# Designing a minibinder against a DUF177 domain-containing protein from Parachlamydiaceae bacterium

Target sequence: MDERFKIFFEHLHDGGTETIDITCDPAFLEVSEEALFFTKPVKISGEAYLTDETLILHLNIATTASILCSICNAPVEVAIELTNFYHTEQIEEIKNGCFNYQEAVREAVLLEVPAFAECHEGNCPDRKVITQFLKKPTSAKNDGHQPFADINLDQFKL

Starting binder sequence: SLEEIYEMLKKRADEIDRENKATPENFAALKEIRAILREITAILEDQIAAAAAAGDDEEELRRLQKLHLETIFLYNSVYDLLLRFFRQ

The two are predicted to dock like this:
Amino acid sequence: MDERFKIFFEHLHDGGTETIDITCDPAFLEVSEEALFFTKPVKISGEAYLTDETLILHLNIATTASILCSICNAPVEVAIELTNFYHTEQIEEIKNGCFNYQEAVREAVLLEVPAFAECHEGNCPDRKVITQFLKKPTSAKNDGHQPFADINLDQFKL
Amino acid sequence: SLEEIYEMLKKRADEIDRENKATPENFAALKEIRAILREITAILEDQIAAAAAAGDDEEELRRLQKLHLETIFLYNSVYDLLLRFFRQ
């Protein structure tokens, strides 16, 4: 078990924070397939602190994944960047005063891997070949999967 | 207001949690809610820093800090929902 992922919360008394700044081999993500593997170390930076009897991890996590182009299956490198990632744990539910955040980071990174990627920054050369064979898409082009598109946060930014 | 946006997101997340179905629609909605909550936390961090630096309205600072913490907890709850649905 990698000690770098351990937070000992008895060290966080009285509003103290623990700074996190580690870079690690992506092996802990436990994924290495032709369709998905990670090509750069995982950089994790941020802090851990206690508030209201809760351990809070506030992290920025970055790596690069290789996935297959959705059109031509060539490998595509995709930057995976999680900014302002938060994880919370109730102190009373943590045994032995130690929380290992490795699994939280692993799951967060894997959730950020896109389901769709296209090589050449969205300009796959084989797109023209495929579109010659497509007469009319049968799926609805309506992107009704964006129920919050009307939310505008710009008015709150300083 | 950010509070109103927070409450709208919380209501929708609670509805999806209660439904407890890992449909593509529910998964996409949770991902969008998480993304918005992430932006709200960043905005609140900037507002808190500015209010603390100004030092002239302790009630506003306390309000922002409370909302920031609530937003973090909601973010974590939505993240846990996403994991639960992803494992299905």

All structures and binding effects described here are computed predictions, not measurements.

## Contacts with the target's strands and loops

Problem: The baseline is the best design so far, initially the starting binder. How does changing it by Leu2Met/Glu45Asn affect binding?

Solution: Predicted affinity is essentially unchanged, so the baseline stays. Met2 rests against target Phe156, as leucine did. The shorter Asn45 loses hydrogen bonds to target Asn84 and Tyr86, which seem dispensable here.

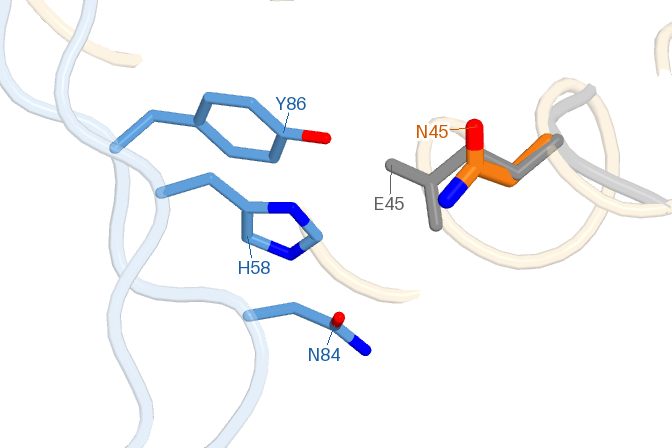
Glu45Asn near target His58, Asn84 and Tyr86, with the old side chain gray, the new one orange and target residues blue. Here and below, any dashes link polar atoms that lie close in one sampled model; only those that persist from model to model count as bonds in the text.

Problem: What follows from Ile36Leu/Tyr79Trp/Phe86Ile in the binder?

Solution: Predicted affinity decreases, and the changes are dropped. Leu36 adds contact with target Leu153, and Ile86 still meets target Leu111. Trp79 reaches target Leu82 but loses tyrosine's hydrogen bonds to the backbone of target Ala104 and Ala108. No single cause is isolated.

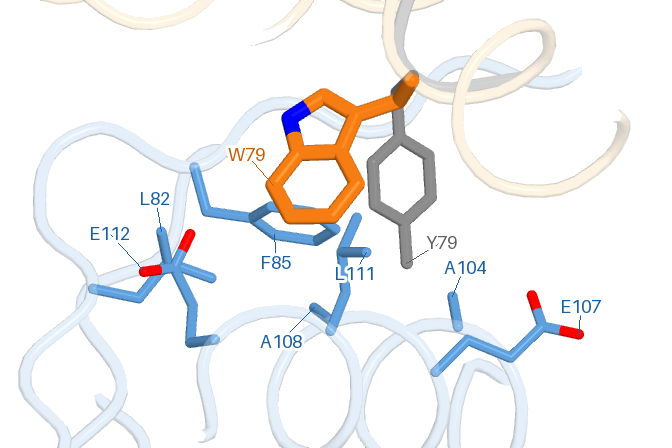
Tyr79Trp near target Phe85, Ala108 and Leu111.

Problem: How does Tyr75Gln/Phe86Arg fare?

Solution: It is superior by the score and becomes the baseline. Gln75 gives up packing on target Phe85 but hydrogen-bonds to the backbone of target Tyr86, which may suit a strand's edge. Arg86 keeps contact with target Leu111, since arginine's long stem can pack against hydrophobic groups.

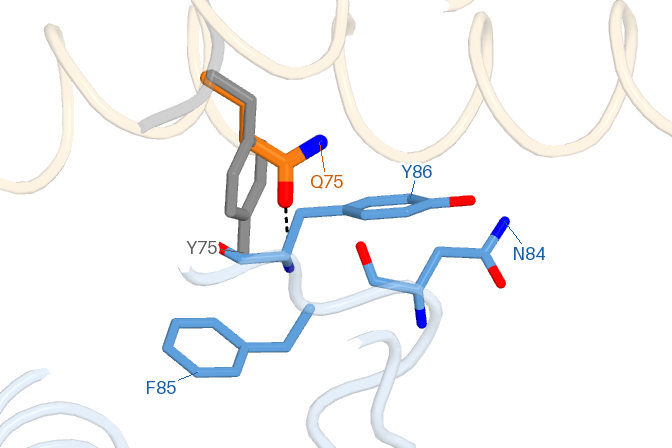
Tyr75Gln beside target Phe85 and Tyr86.

Problem: What does Met8Arg/Ala29Asp/Ile72Ala do?

Solution: The calculation strongly disfavors it, and it is discarded. Met8 lay against target Ile151, Ala29 grazed target Phe148, and Ile72 packed on target Tyr86. The variant has no reliable bound structure, so its contacts cannot be read.

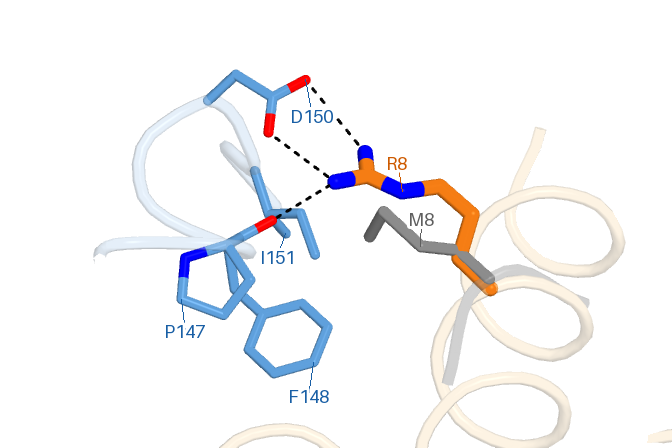
Met8Arg near target Asp150 and Ile151.

Problem: And Ala42Phe/Ile72Ala/Asn76Thr?

Solution: This variant is far inferior by the score and is set aside. Ala42 only brushed target Asn84, while Asn76 hydrogen-bonded to target Thr88. The new binding mode is uncertain, but Ile72Ala recurs, making it a suspect.

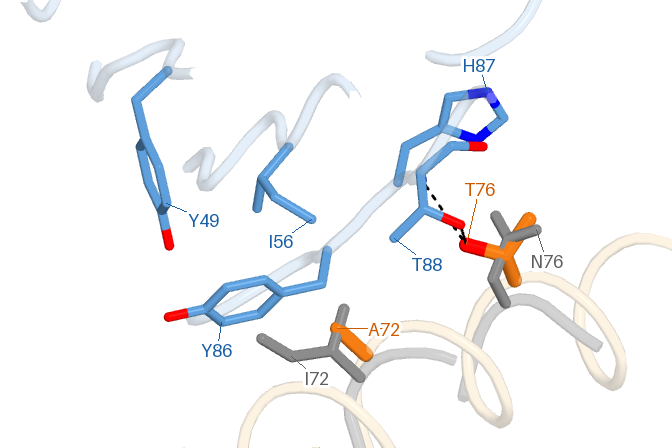
Asn76Thr/Ile72Ala near target Tyr86 and Thr88.

Problem: What happens with Ala28Leu/Ile36Met/Ile72Met?

Solution: Predicted affinity falls sharply, and the baseline stands. Ala28 had no stable contact, and Ile36 packed on target Phe148. With no dependable model, a need for isoleucine's branched shape at binder position 72 remains a guess.

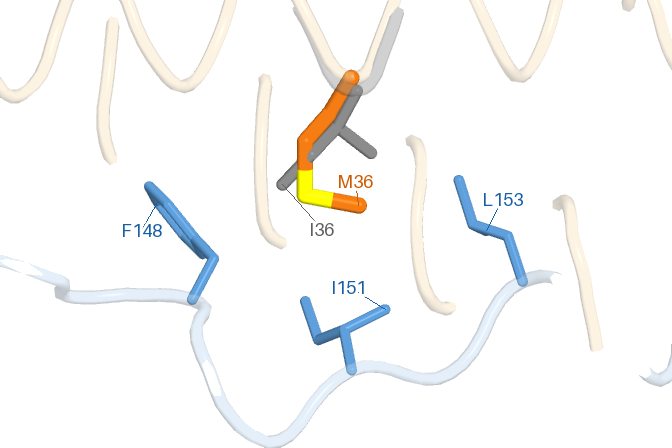
Ile36Met among target Phe148, Ile151 and Leu153.

## The target's tail and the surface around its Thr88

Problem: How does Ala29Asp/Leu83Val compare?

Solution: It is predicted to bind more tightly, and both changes are kept. Asp29 hydrogen-bonds to target His145 and packs against it and Phe148, plausibly securing the target's tail. The smaller Val83 lets go of target Leu111 but still touches Glu107, which now forms a salt bridge with binder Arg86.

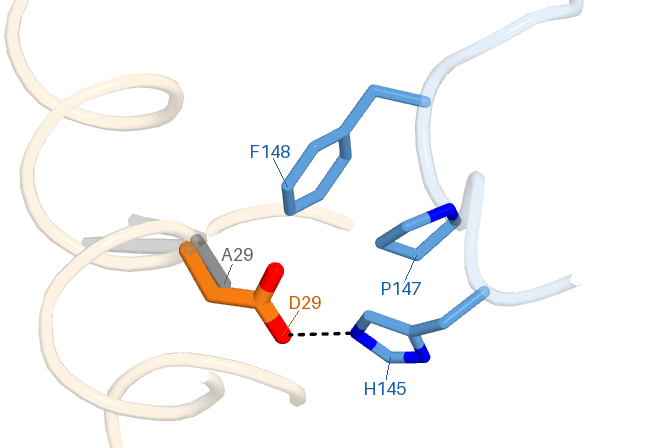
Ala29Asp beside target His145 and Phe148.

Problem: What is the effect of Asp46Glu/Asn76Leu/Leu82Phe?

Solution: Binding is predicted to be much weaker, so none is kept. Asp46 barely reached target Leu158, Asn76 hydrogen-bonded to target His87 and Thr88, and Leu82 packed on target Leu111. Leucine's side chain cannot hydrogen-bond, and phenylalanine may crowd, but no trustworthy structure tests either idea.

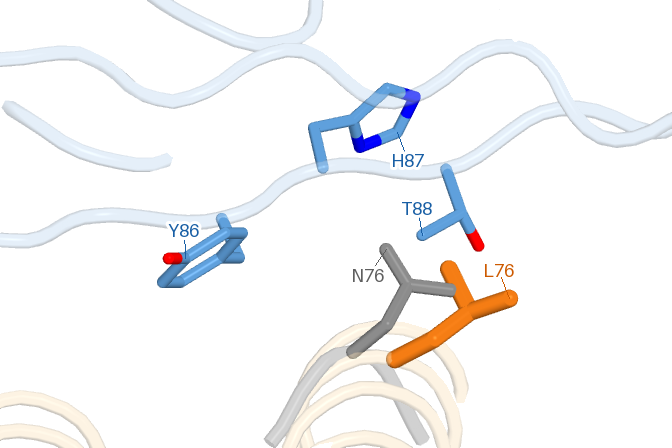
Asn76Leu near target His87 and Thr88.

Problem: Where does Met8Arg/Asp46Glu rank?

Solution: It is about level by the score, leaving the baseline in place. Arg8 keeps contact with target Ile151 and adds a salt bridge to Asp150 and a hydrogen bond to Pro147's backbone. Glu46 still only skims target Leu158. Exposed polar contacts compete with water, which may explain why they bring no gain.

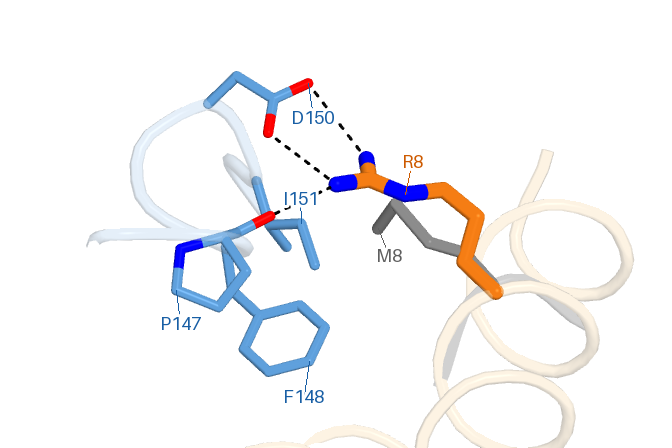
Met8Arg beside target Pro147, Asp150 and Ile151.

Problem: What about Asp46Glu/Asn76Trp/Tyr79Glu?

Solution: Predicted affinity hardly moves, and the changes are not adopted. Glu46 remains peripheral. Trp76 packs on target His87 and Thr88, retaining only the hydrogen bond to Thr88's backbone. Glu79 touches target Phe85 but loses Ala108 and Leu111. Gains and losses may cancel.

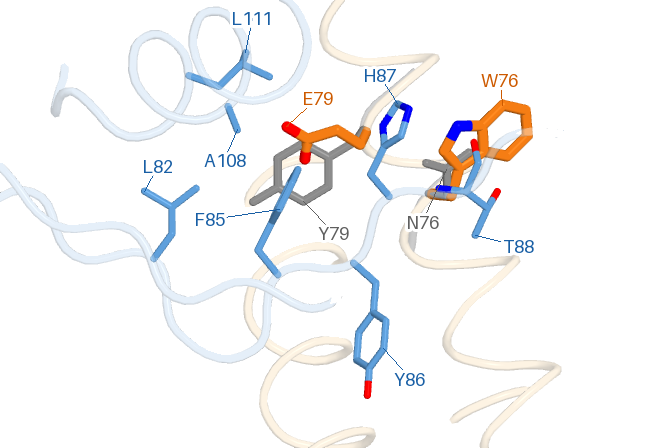
Tyr79Glu/Asn76Trp near target Phe85, His87 and Thr88.

## The binder's second and third helices

Problem: How does the calculation treat Glu25Gln/Phe27Trp/Ala42Phe?

Solution: It favors this variant, which becomes the baseline. Gln25 preserves the hydrogen bond to target His145. Trp27 packs on target Leu111, and Phe42 on target Thr83 and Asn84, where their predecessors scarcely made contact. The larger rings may fill space at the interface's rim.

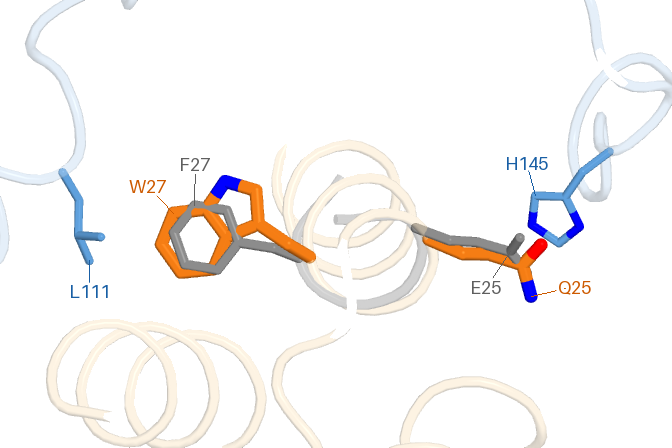
Glu25Gln/Phe27Trp with target His145 and Leu111.

Problem: What comes of Asp29Ser/Glu45Asp/Asn76Ala?

Solution: It is predicted to bind more weakly and is dropped. Ser29 loses the hydrogen bond to target His145, Asp45 those to target Asn84 and Tyr86, and Ala76 those to target His87 and Thr88. Since Asn45 was tolerated, the other two losses seem likelier causes.

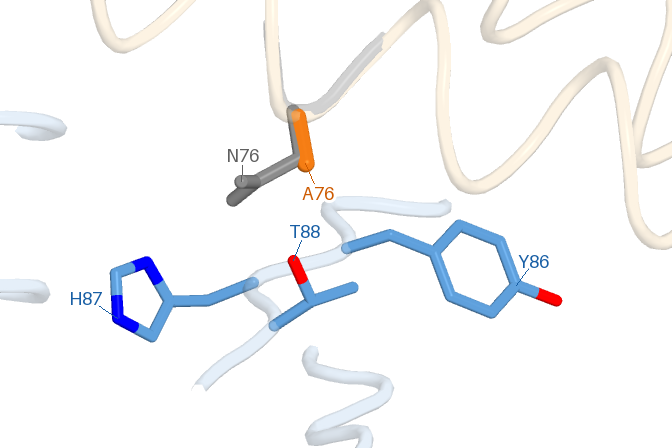
Asn76Ala near target His87 and Thr88.

Problem: How does Ile72Ala/Asn76Thr fare as a pair?

Solution: Predicted affinity decreases greatly, so the baseline holds. Thr76 trades the hydrogen bond to target His87 for one to Tyr86's backbone and still bonds to Thr88. Ala72 touches target Tyr86 but offers much less hydrophobic surface, perhaps leaving a gap. Binder residues 41, 42 and 45 also lose interactions with target Asn84.

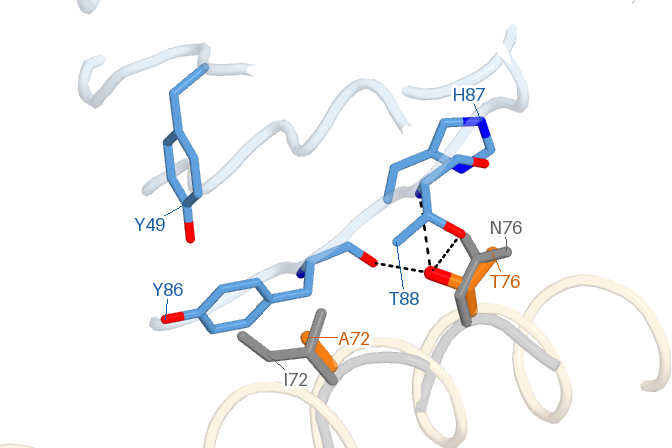
Asn76Thr/Ile72Ala beside target Tyr86 and Thr88.

Problem: What results from Arg38Gly/Phe73Lys/Asn76Thr?

Solution: Predicted affinity increases, and all three are carried forward. Gly38 gives up a salt bridge to target Glu112, and Lys73 keeps contact with target Thr54 but not Thr88. Thr76 hydrogen-bonds to target Thr88's side chain and backbone, while binder Ile72 gains contact with target Ile56. Closer seating may explain the gain. With Thr76 tolerated here, Ile72Ala probably caused the preceding loss.

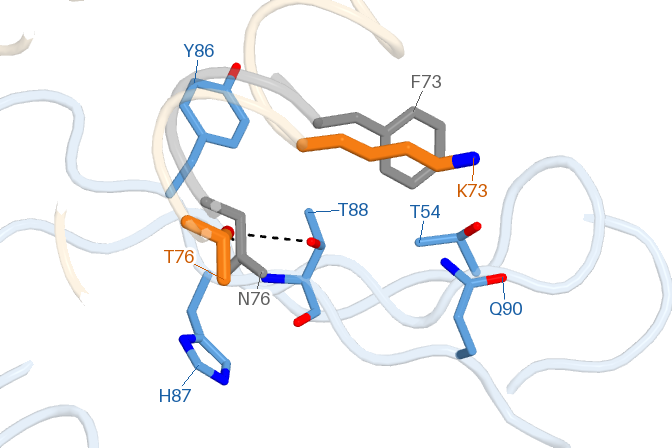
Asn76Thr/Phe73Lys near target Thr54 and Thr88.

Problem: What does Thr41Asp/Glu45Lys/Leu69Glu do?

Solution: It is far inferior by the score and is discarded. Asp41 gains hydrogen bonds to target Asn84 and Tyr86, and Lys45 retains them. However, Glu69 puts a negative charge beside target Asp52, where leucine had packed. Repulsion may contribute, as may binder Ile72's lost packing on target Thr88 and Thr76's lost bond to its backbone.

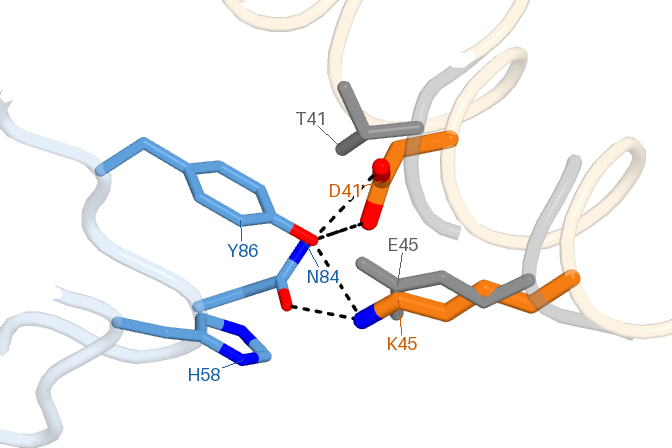
Glu45Lys/Thr41Asp near target His58, Asn84 and Tyr86.

## The whole interface

The best design carries Glu25Gln/Phe27Trp/Ala29Asp/Arg38Gly/Ala42Phe/Phe73Lys/Tyr75Gln/Asn76Thr/Leu83Val/Phe86Arg. It is far superior to the start by the score, and its interface is predicted with confidence.

Final binder sequence: SLEEIYEMLKKRADEIDRENKATPQNWADLKEIRAILGEITFILEDQIAAAAAAGDDEEELRRLQKLHLETIKLQTSVYDLLVRFRRQ

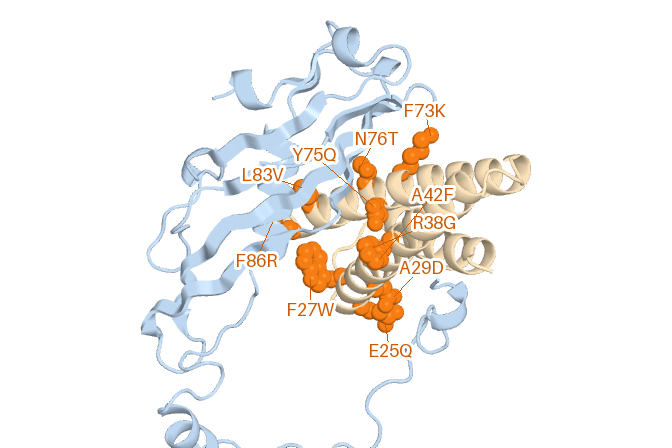
The final complex, with the target pale blue, the binder pale orange and side chains that differ from the start as orange spheres.

The predictions favor isoleucine at binder position 72, against target Ile56, Tyr86 and Thr88; every variant replacing it fares far worse, though always alongside other changes. Next to it, they favor a position 76 side chain that hydrogen-bonds to target Thr88.

Along the target's tail, binder Leu2, Ile5, Leu9, Ile33, Ile36, Ile40 and Ile43 supply hydrophobic packing on Phe148, Ile151, Leu153 and Phe156, while binder Gln25 and Asp29 hydrogen-bond to target His145. At the target's helix, binder Tyr79 and Leu82 cover Leu111, and binder Arg34, Arg86 and Arg87 pair with its glutamates.

The calculations suggest avoiding a smaller side chain at binder position 72, a negative charge facing target Asp52, and the simultaneous loss of hydrogen bonds to target His145 and Thr88. Extra polar contacts alone do not guarantee higher predicted affinity.